# A nanobody against a DUF2442 domain-containing protein

The surface this nanobody covers is made of loops and short stretches of strand. It takes in the target's amino-terminal segment and a second patch from the middle of the chain. The target is a DUF2442 domain-containing protein from Hyphomicrobiales.

Target sequence: MKRPLHILTAEAVIPGVLKVVWSDGYEGIVDIRGLMKAGPVFKPLQDADYFRSVKVDAFGHSIYWGEEYAEDVDFGCDRLREMAEDQAALLAKAS

Starting nanobody: EVQLVESGGGTVQPGGSLRLSCEVSGTLGRFIYAGWDRQAPGKQRELVATIDGDDKTKYADSVKGRFAISRDKDKNTVYLEMNNLKPEDTAVYYCDVILYNPDTGRSVQSWGQGTQVTVSS

The two are predicted to dock like this:
């Protein structure tokens, strides 16, 4: 039986970079600055104060900005975890 | 902070029943998840039952049909009813709970200290 994964907290470290804690104890950094430059849907996140307003939804399934479950920017728990692990692996290879 | 107290463990004969309780206290919020783990001596910790905020339950194959997870919203308590207990169910049982604080938008996870269940003839 596999333990379901939830997001416990998400907070901005710097504009475009998040620190995320998951229910399995993993803490990871997620850098979305590349997405913010590449996609028009992400442009509002370039405002540092708006980026800092990131929220975790009430069930720990995603993070979002603006209205919960709106068609705005959000990231699902599993996708966010995949990004954190992929980025950490890339940094380890580059060192 | 959220604190958990497990109780209801003990020694029973094979085929017996126990009901474990996990009482949640401290800073309270919206319930989103609870789980029961167990760890037998010399074995890895395993997840045996979960319940989510919609009261949807899931079980490990080894306990399906014998264990039932539930909760009492009025008492802020999560239960594990264990029936038809077998010697292989002998372990320390741990609960965890995740609560969402709507005022802060953050969730808190807490683990209990564990309660011993022993099934022996």

Numbering runs sequentially along each chain and follows no antibody scheme. At the start, the nanobody's framework and CDR2 meet target Met1 and Arg3, while CDR1 reaches Arg3, Pro4, His6 and Phe59. CDR3 touches target Arg3, His6, Leu8, Thr9, Glu11, Ser23, Asp57 and Ala58.

Every structure and binding effect described here is computed, and none is measured. Each step makes one or more swaps in the nanobody and compares the result with the baseline, the best design so far.

## Step 1: positions 32 and 107

The sequence containing isoleucine 32 to phenylalanine (CDR1) and serine 107 to tryptophan (CDR3) is predicted to bind more loosely. In the baseline, Ile32 rests against target Phe59, and Ser107 lies on target Leu8, their backbones hydrogen-bonded. The variant has no reliable pose. The added rings may crowd the interface, but neither swap can be blamed alone.

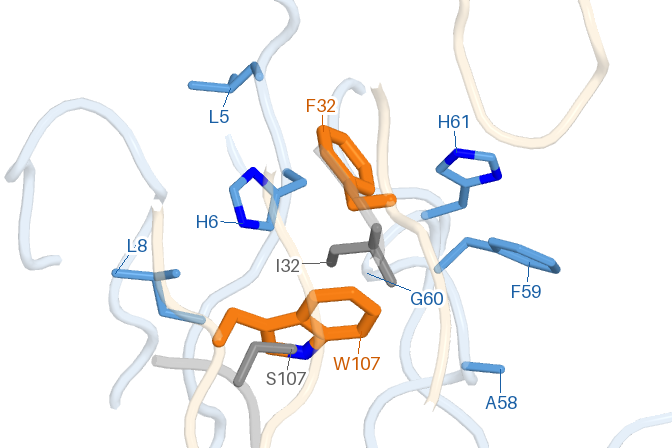
Isoleucine 32 to phenylalanine and serine 107 to tryptophan near target His6, Leu8 and Phe59, with old side chains gray, new ones orange and target residues blue. Throughout, dashed lines are the polar contacts of just the one model drawn; some don't hold up in repeat predictions, and the text doesn't count them.

## Step 2: positions 33 and 98

Predicted affinity goes down with tyrosine 33 to asparagine (CDR1) and isoleucine 98 to leucine (CDR3). Tyr33 covers target Pro4 and His6 and hydrogen-bonds to Arg3, while Ile98 lies against target His6 and Leu8. Losing a ring and moving a branch could both disturb the fit around that histidine, though the variant's placement is too uncertain to tell.

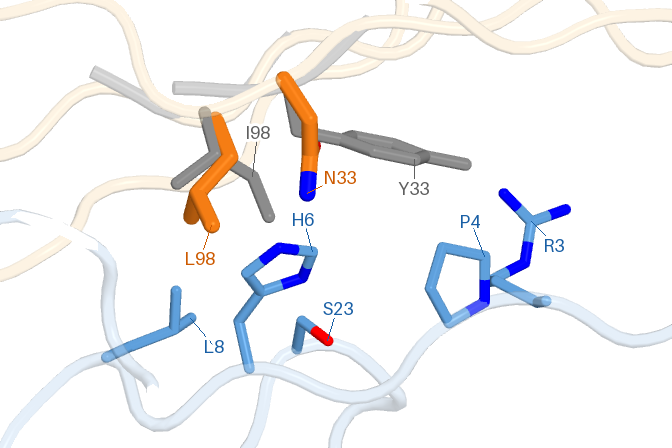
Tyrosine 33 to asparagine and isoleucine 98 to leucine, laid onto the baseline pose beside target Arg3, Pro4, His6 and Leu8.

## Step 3: positions 53 and 107

With glycine 53 to serine (CDR2) and serine 107 to alanine (CDR3), modelled engagement of the target intensifies. Gly53 has no consistent contact, and Ser53 only grazes target Phe59. Ala107 keeps the packing and backbone bond with target Leu8, so neither needs the serine hydroxyl.

Elsewhere, Ile32 gains target His6 and Ala58, and Tyr100 hydrogen-bonds to the backbone of target Val56, while Tyr33 loses its bond to target Arg3. The loops may be settling more closely, though the credit cannot be divided. Both swaps enter the baseline.

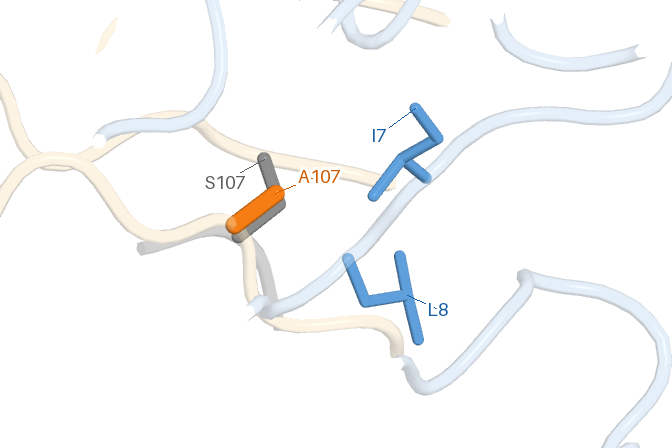
Serine 107 to alanine beside target Ile7 and Leu8.

## Step 4: positions 58 and 106

The variant with lysine 58 to leucine (CDR2) and arginine 106 to lysine (CDR3) falls far below the baseline in predicted binding. Lys58 skims target Met1, and leucine skims Met1 and Pro4. Lys106, like arginine, lies on target Thr9 and Glu11 and forms a salt bridge with the latter.

The losses are elsewhere: nanobody Ala60 leaves target Met1, and nanobody Asp96 loses its salt bridge with target Arg3. A weaker hold on the amino terminus may explain the drop, whichever swap causes it.

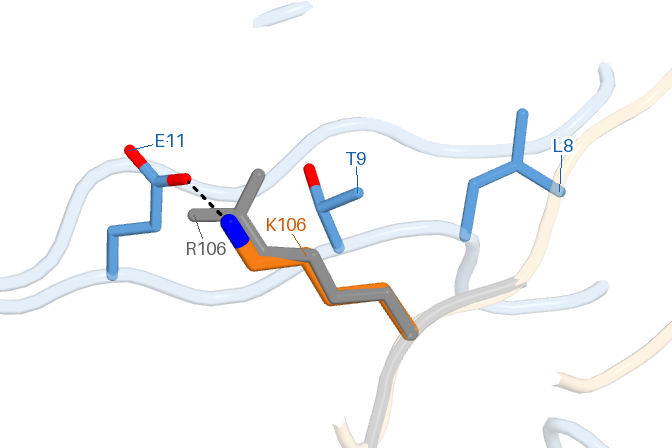
Arginine 106 to lysine beside target Leu8, Thr9 and Glu11.

## Step 5: position 100

For tyrosine 100 to tryptophan in CDR3, computed affinity declines sharply. Tyrosine lies along target Val56, Asp57 and Ala58 and hydrogen-bonds to the Val56 backbone. Tryptophan retains only Ala58, and Ile32 loses its own contact with that residue. The site seems to suit tyrosine's shape and hydroxyl better than a broader ring system.

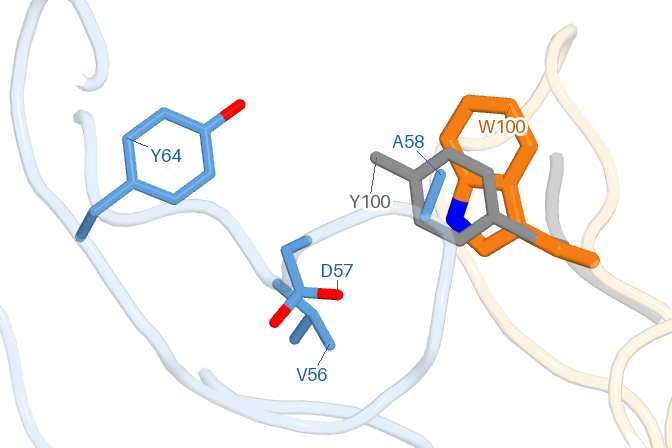
Tyrosine 100 to tryptophan beside target Val56, Asp57, Ala58 and Tyr64.

## Step 6: position 105

The sequence containing glycine 105 to methionine in CDR3 is expected to bind about as tightly as the baseline. Glycine makes a backbone hydrogen bond with target Val56. Methionine gives this up and leans on target Lys55, while Arg106 loses its packing against target Glu11. Gains and losses plausibly cancel, and Gly105 stays.

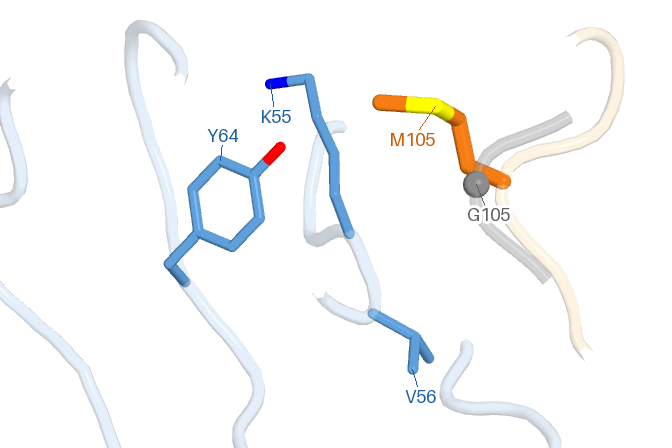
Glycine 105 to methionine beside target Lys55, Val56 and Tyr64.

## Step 7: positions 33 and 106

Predicted affinity goes down steeply with tyrosine 33 to leucine (CDR1) and arginine 106 to lysine (CDR3). Leucine removes the flat ring that covers target Pro4 and His6, while lysine keeps the charge that pairs with target Glu11. No dependable pose emerges. Lys106 also appears in step 4, but a second swap accompanies it each time, so its own effect is unknown.

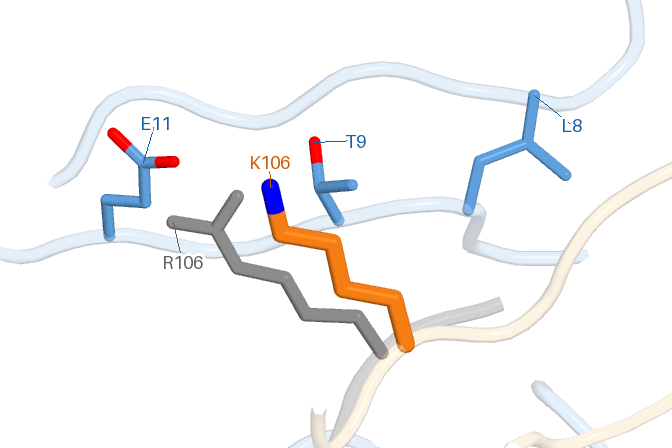
Arginine 106 to lysine near target Leu8, Thr9 and Glu11.

## Step 8: position 30

Modelled engagement wanes with arginine 30 to methionine in CDR1. Both side chains only brush target Ala58, so the contacts do not explain the decline. Losing a positive charge near an acidic part of the target is one possibility.

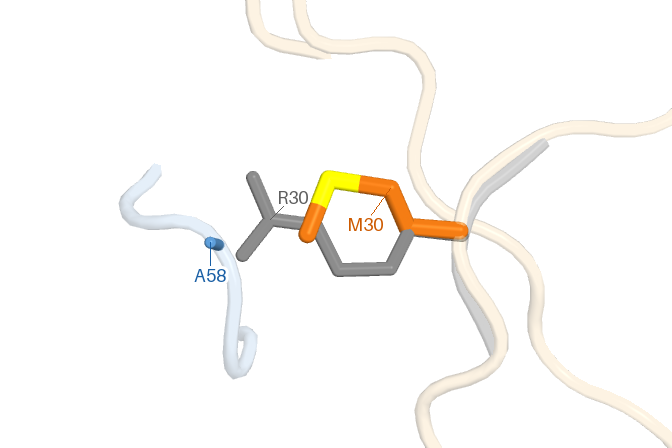
Arginine 30 to methionine beside target Ala58.

## Step 9: position 53

Predicted binding places serine 53 to proline in CDR2 below the baseline. Proline sits against target Phe59, which serine hardly reaches, so the added contact does not account for the result. Proline restricts the backbone and removes an amide hydrogen, which may cost this loop more than the packing returns.

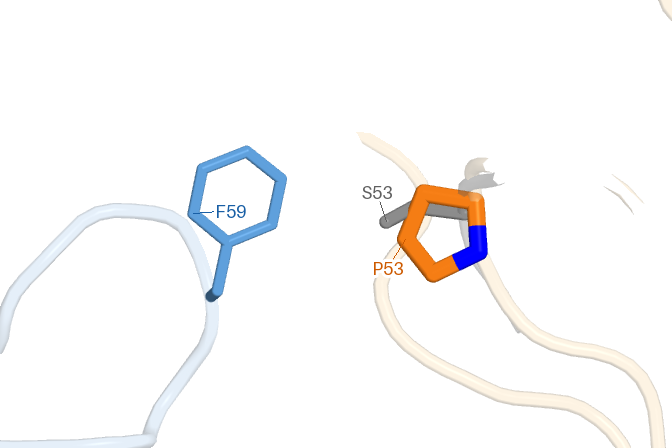
Serine 53 to proline beside target Phe59.

## Step 10: positions 59 and 100

For tyrosine 59 to histidine (CDR2) with tyrosine 100 to isoleucine (CDR3), computed affinity declines greatly. Nanobody Tyr59 only just reaches target Met1, whereas Tyr100 spans target Val56 to Ala58. Isoleucine offers neither a ring nor a hydroxyl. Step 5 makes it the likelier cause, but the swaps come together and the variant cannot be placed with confidence.

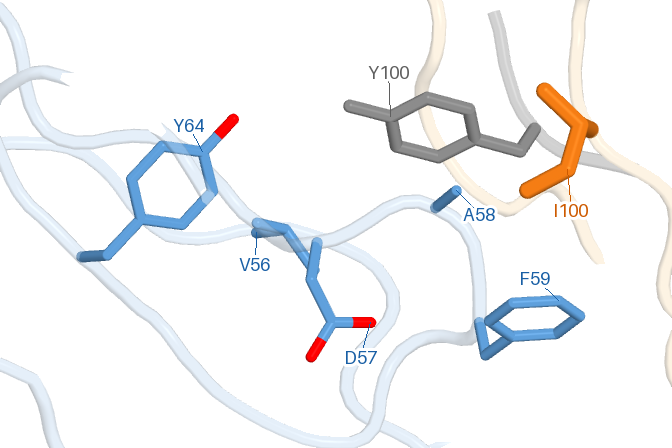
Tyrosine 100 to isoleucine near target Val56, Asp57, Ala58 and Phe59.

## Step 11: position 98

The sequence containing isoleucine 98 to tyrosine in CDR3 is predicted to bind far more loosely. Isoleucine fits against target His6 and Leu8, while the tyrosine variant finds no trustworthy pose. A long, rigid ring with a polar tip probably suits this spot less well than a compact aliphatic branch.

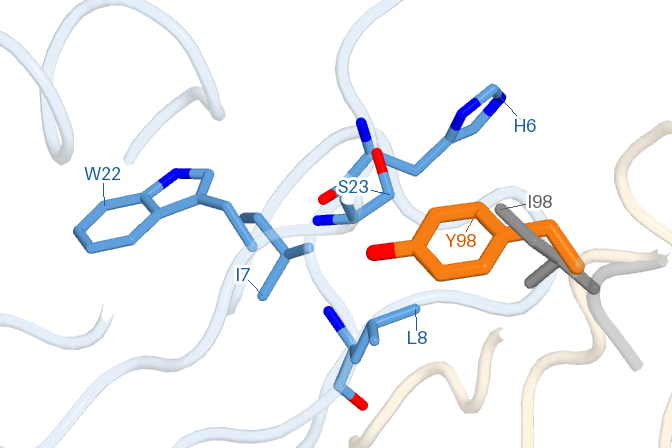
Isoleucine 98 to tyrosine, laid onto the baseline pose near target His6, Leu8, Trp22 and Ser23.

## Step 12: position 107

Predicted affinity for alanine 107 to glycine in CDR3 goes down. The backbone bond with target Leu8 survives, but the packing disappears with the methyl group. Ile32 also loses target Ala58, and Tyr100 loses both its packing and its bond with target Val56. The methyl may steady CDR3 so that these other contacts can form.

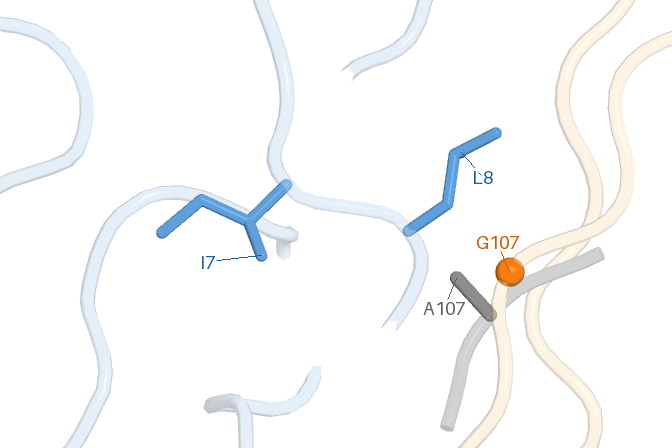
Alanine 107 to glycine beside target Ile7 and Leu8.

## Step 13: position 32

Modelled engagement wanes with isoleucine 32 to leucine in CDR1. Isoleucine touches target His6, Ala58 and Phe59, and leucine keeps only Phe59. The side chains are isomers, so the position of the branch appears to matter in bridging these separate target loops.

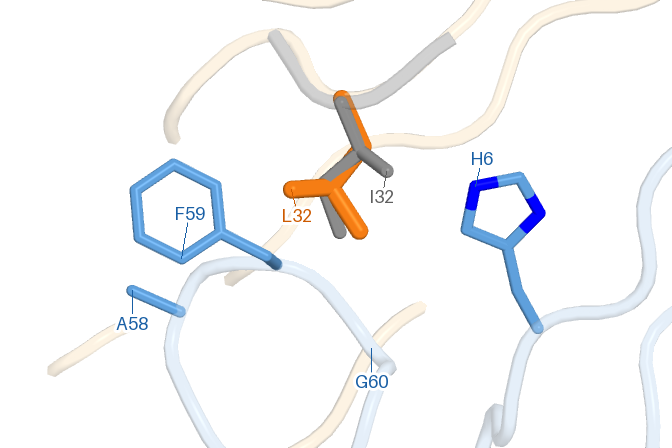
Isoleucine 32 to leucine beside target His6, Ala58 and Phe59.

## Step 14: position 106

Predicted binding puts arginine 106 to glutamine in CDR3 far above the baseline. Glutamine still lies on target Thr9, but exchanges the packing and salt bridge with Glu11 for a hydrogen bond to the backbone of target Ala10. Surface salt bridges compete with water and often contribute little, so a shorter, neutral amide reaching the strand's backbone may fit better. Gln106 joins the baseline.

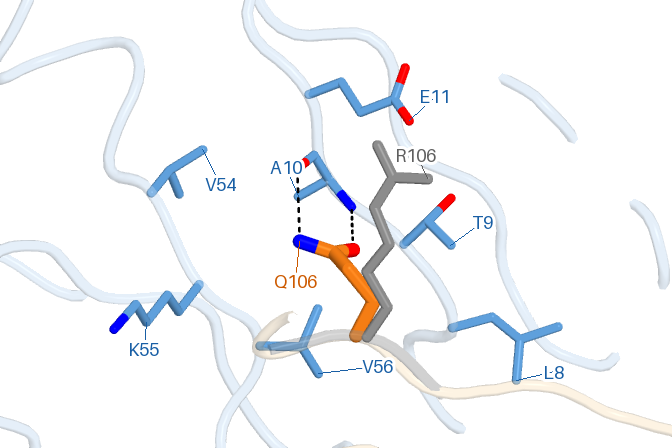
Arginine 106 to glutamine beside target Thr9, Ala10 and Glu11.

## Step 15: positions 33 and 107

For tyrosine 33 to phenylalanine (CDR1) with alanine 107 to valine (CDR3), computed affinity declines heavily. Phe33 still covers target Pro4 and His6. Val107 touches target Leu8 but loses the backbone bond. Ile98 leaves target Leu8, Ile32 leaves target Ala58, and Tyr100 loses its bond to target Val56.

New contacts from nanobody Arg30 to target Ala58 and Phe59, and from framework Trp111 to target Arg3, do not compensate. Valine's branch may push CDR3 off the strand, although the missing hydroxyl at position 33 could also contribute.

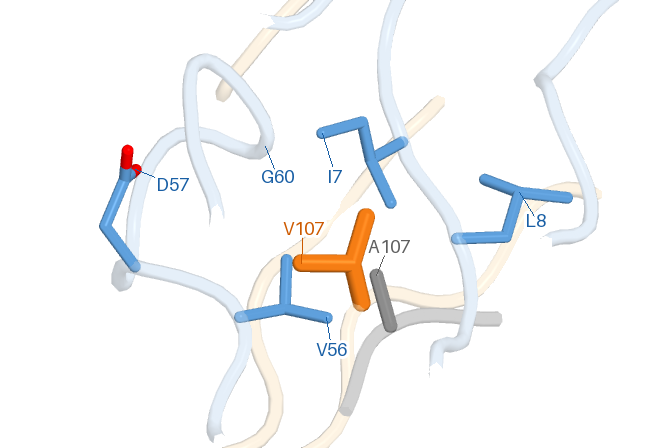
Alanine 107 to valine near target Ile7, Leu8 and Val56.

## Step 16: position 105

The sequence containing glycine 105 to tyrosine in CDR3 is predicted to bind more tightly. Tyrosine rests on target Lys55, whose long hydrocarbon stem suits an aromatic ring, and preserves the backbone bond with target Val56. Methionine in step 6, on an earlier baseline, gains the packing but loses the bond, so having both probably explains the benefit. Tyr105 is kept.

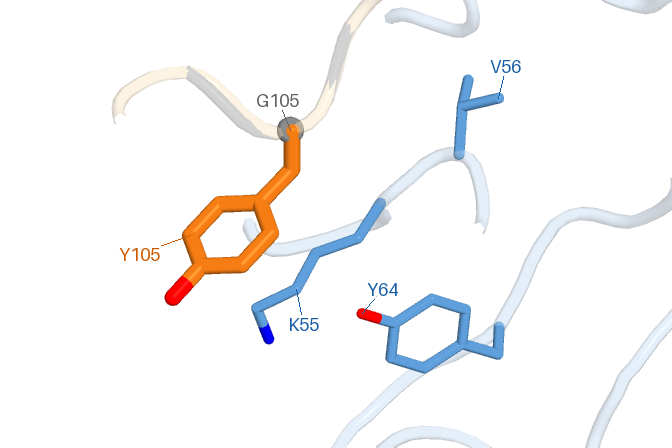
Glycine 105 to tyrosine beside target Lys55, Val56 and Tyr64.

## What this target wants from a binder

The best design overall carries Ser53, Tyr105, Gln106 and Ala107. It is predicted to bind far better than the starting nanobody, with a confidently modelled interface.

Final nanobody: EVQLVESGGGTVQPGGSLRLSCEVSGTLGRFIYAGWDRQAPGKQRELVATIDSDDKTKYADSVKGRFAISRDKDKNTVYLEMNNLKPEDTAVYYCDVILYNPDTYQAVQSWGQGTQVTVSS

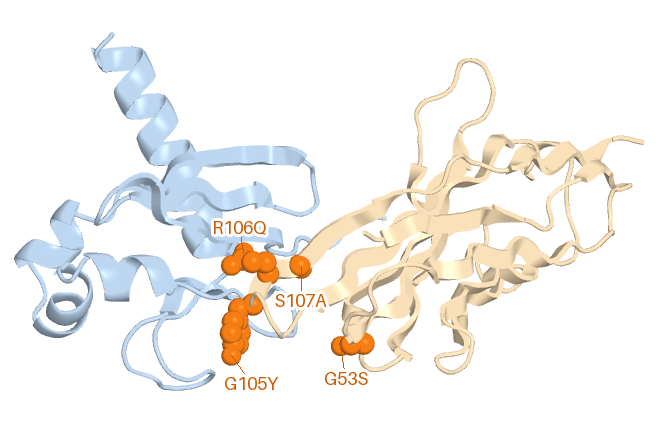
The whole final complex, with the target pale blue, the nanobody pale orange and the side chains that differ from the start as orange spheres.

The predictions favor a CDR3 that hydrogen-bonds to the target's backbone: Tyr100 and Tyr105 to Val56, Gln106 to Ala10, Ala107 to Leu8, and Gln109 to Ser23. They point to tyrosine at 100, a ring over target Lys55 at 105, a neutral amide at 106 and a small side chain, though not glycine, at 107.

Around target His6, they favor the branched shape of nanobody Ile32 and Ile98. Tyr33 is worth retaining too, although it is never swapped alone. Nanobody Asp37 and Asp96 pair with target Arg3, while Leu47, Thr50 and Ala60 gather around target Met1. These positions are untested, but the final model has acids at the arginine and mostly nonpolar contacts at the methionine.

The predictions argue against larger rings at 98 and 100, leucine at 32, proline at 53 and methionine at 30. Extra bulk at 107 is suspect, though it is only tried alongside other swaps. Added packing is favored here when it leaves the backbone hydrogen bonds and the loop's natural shape intact.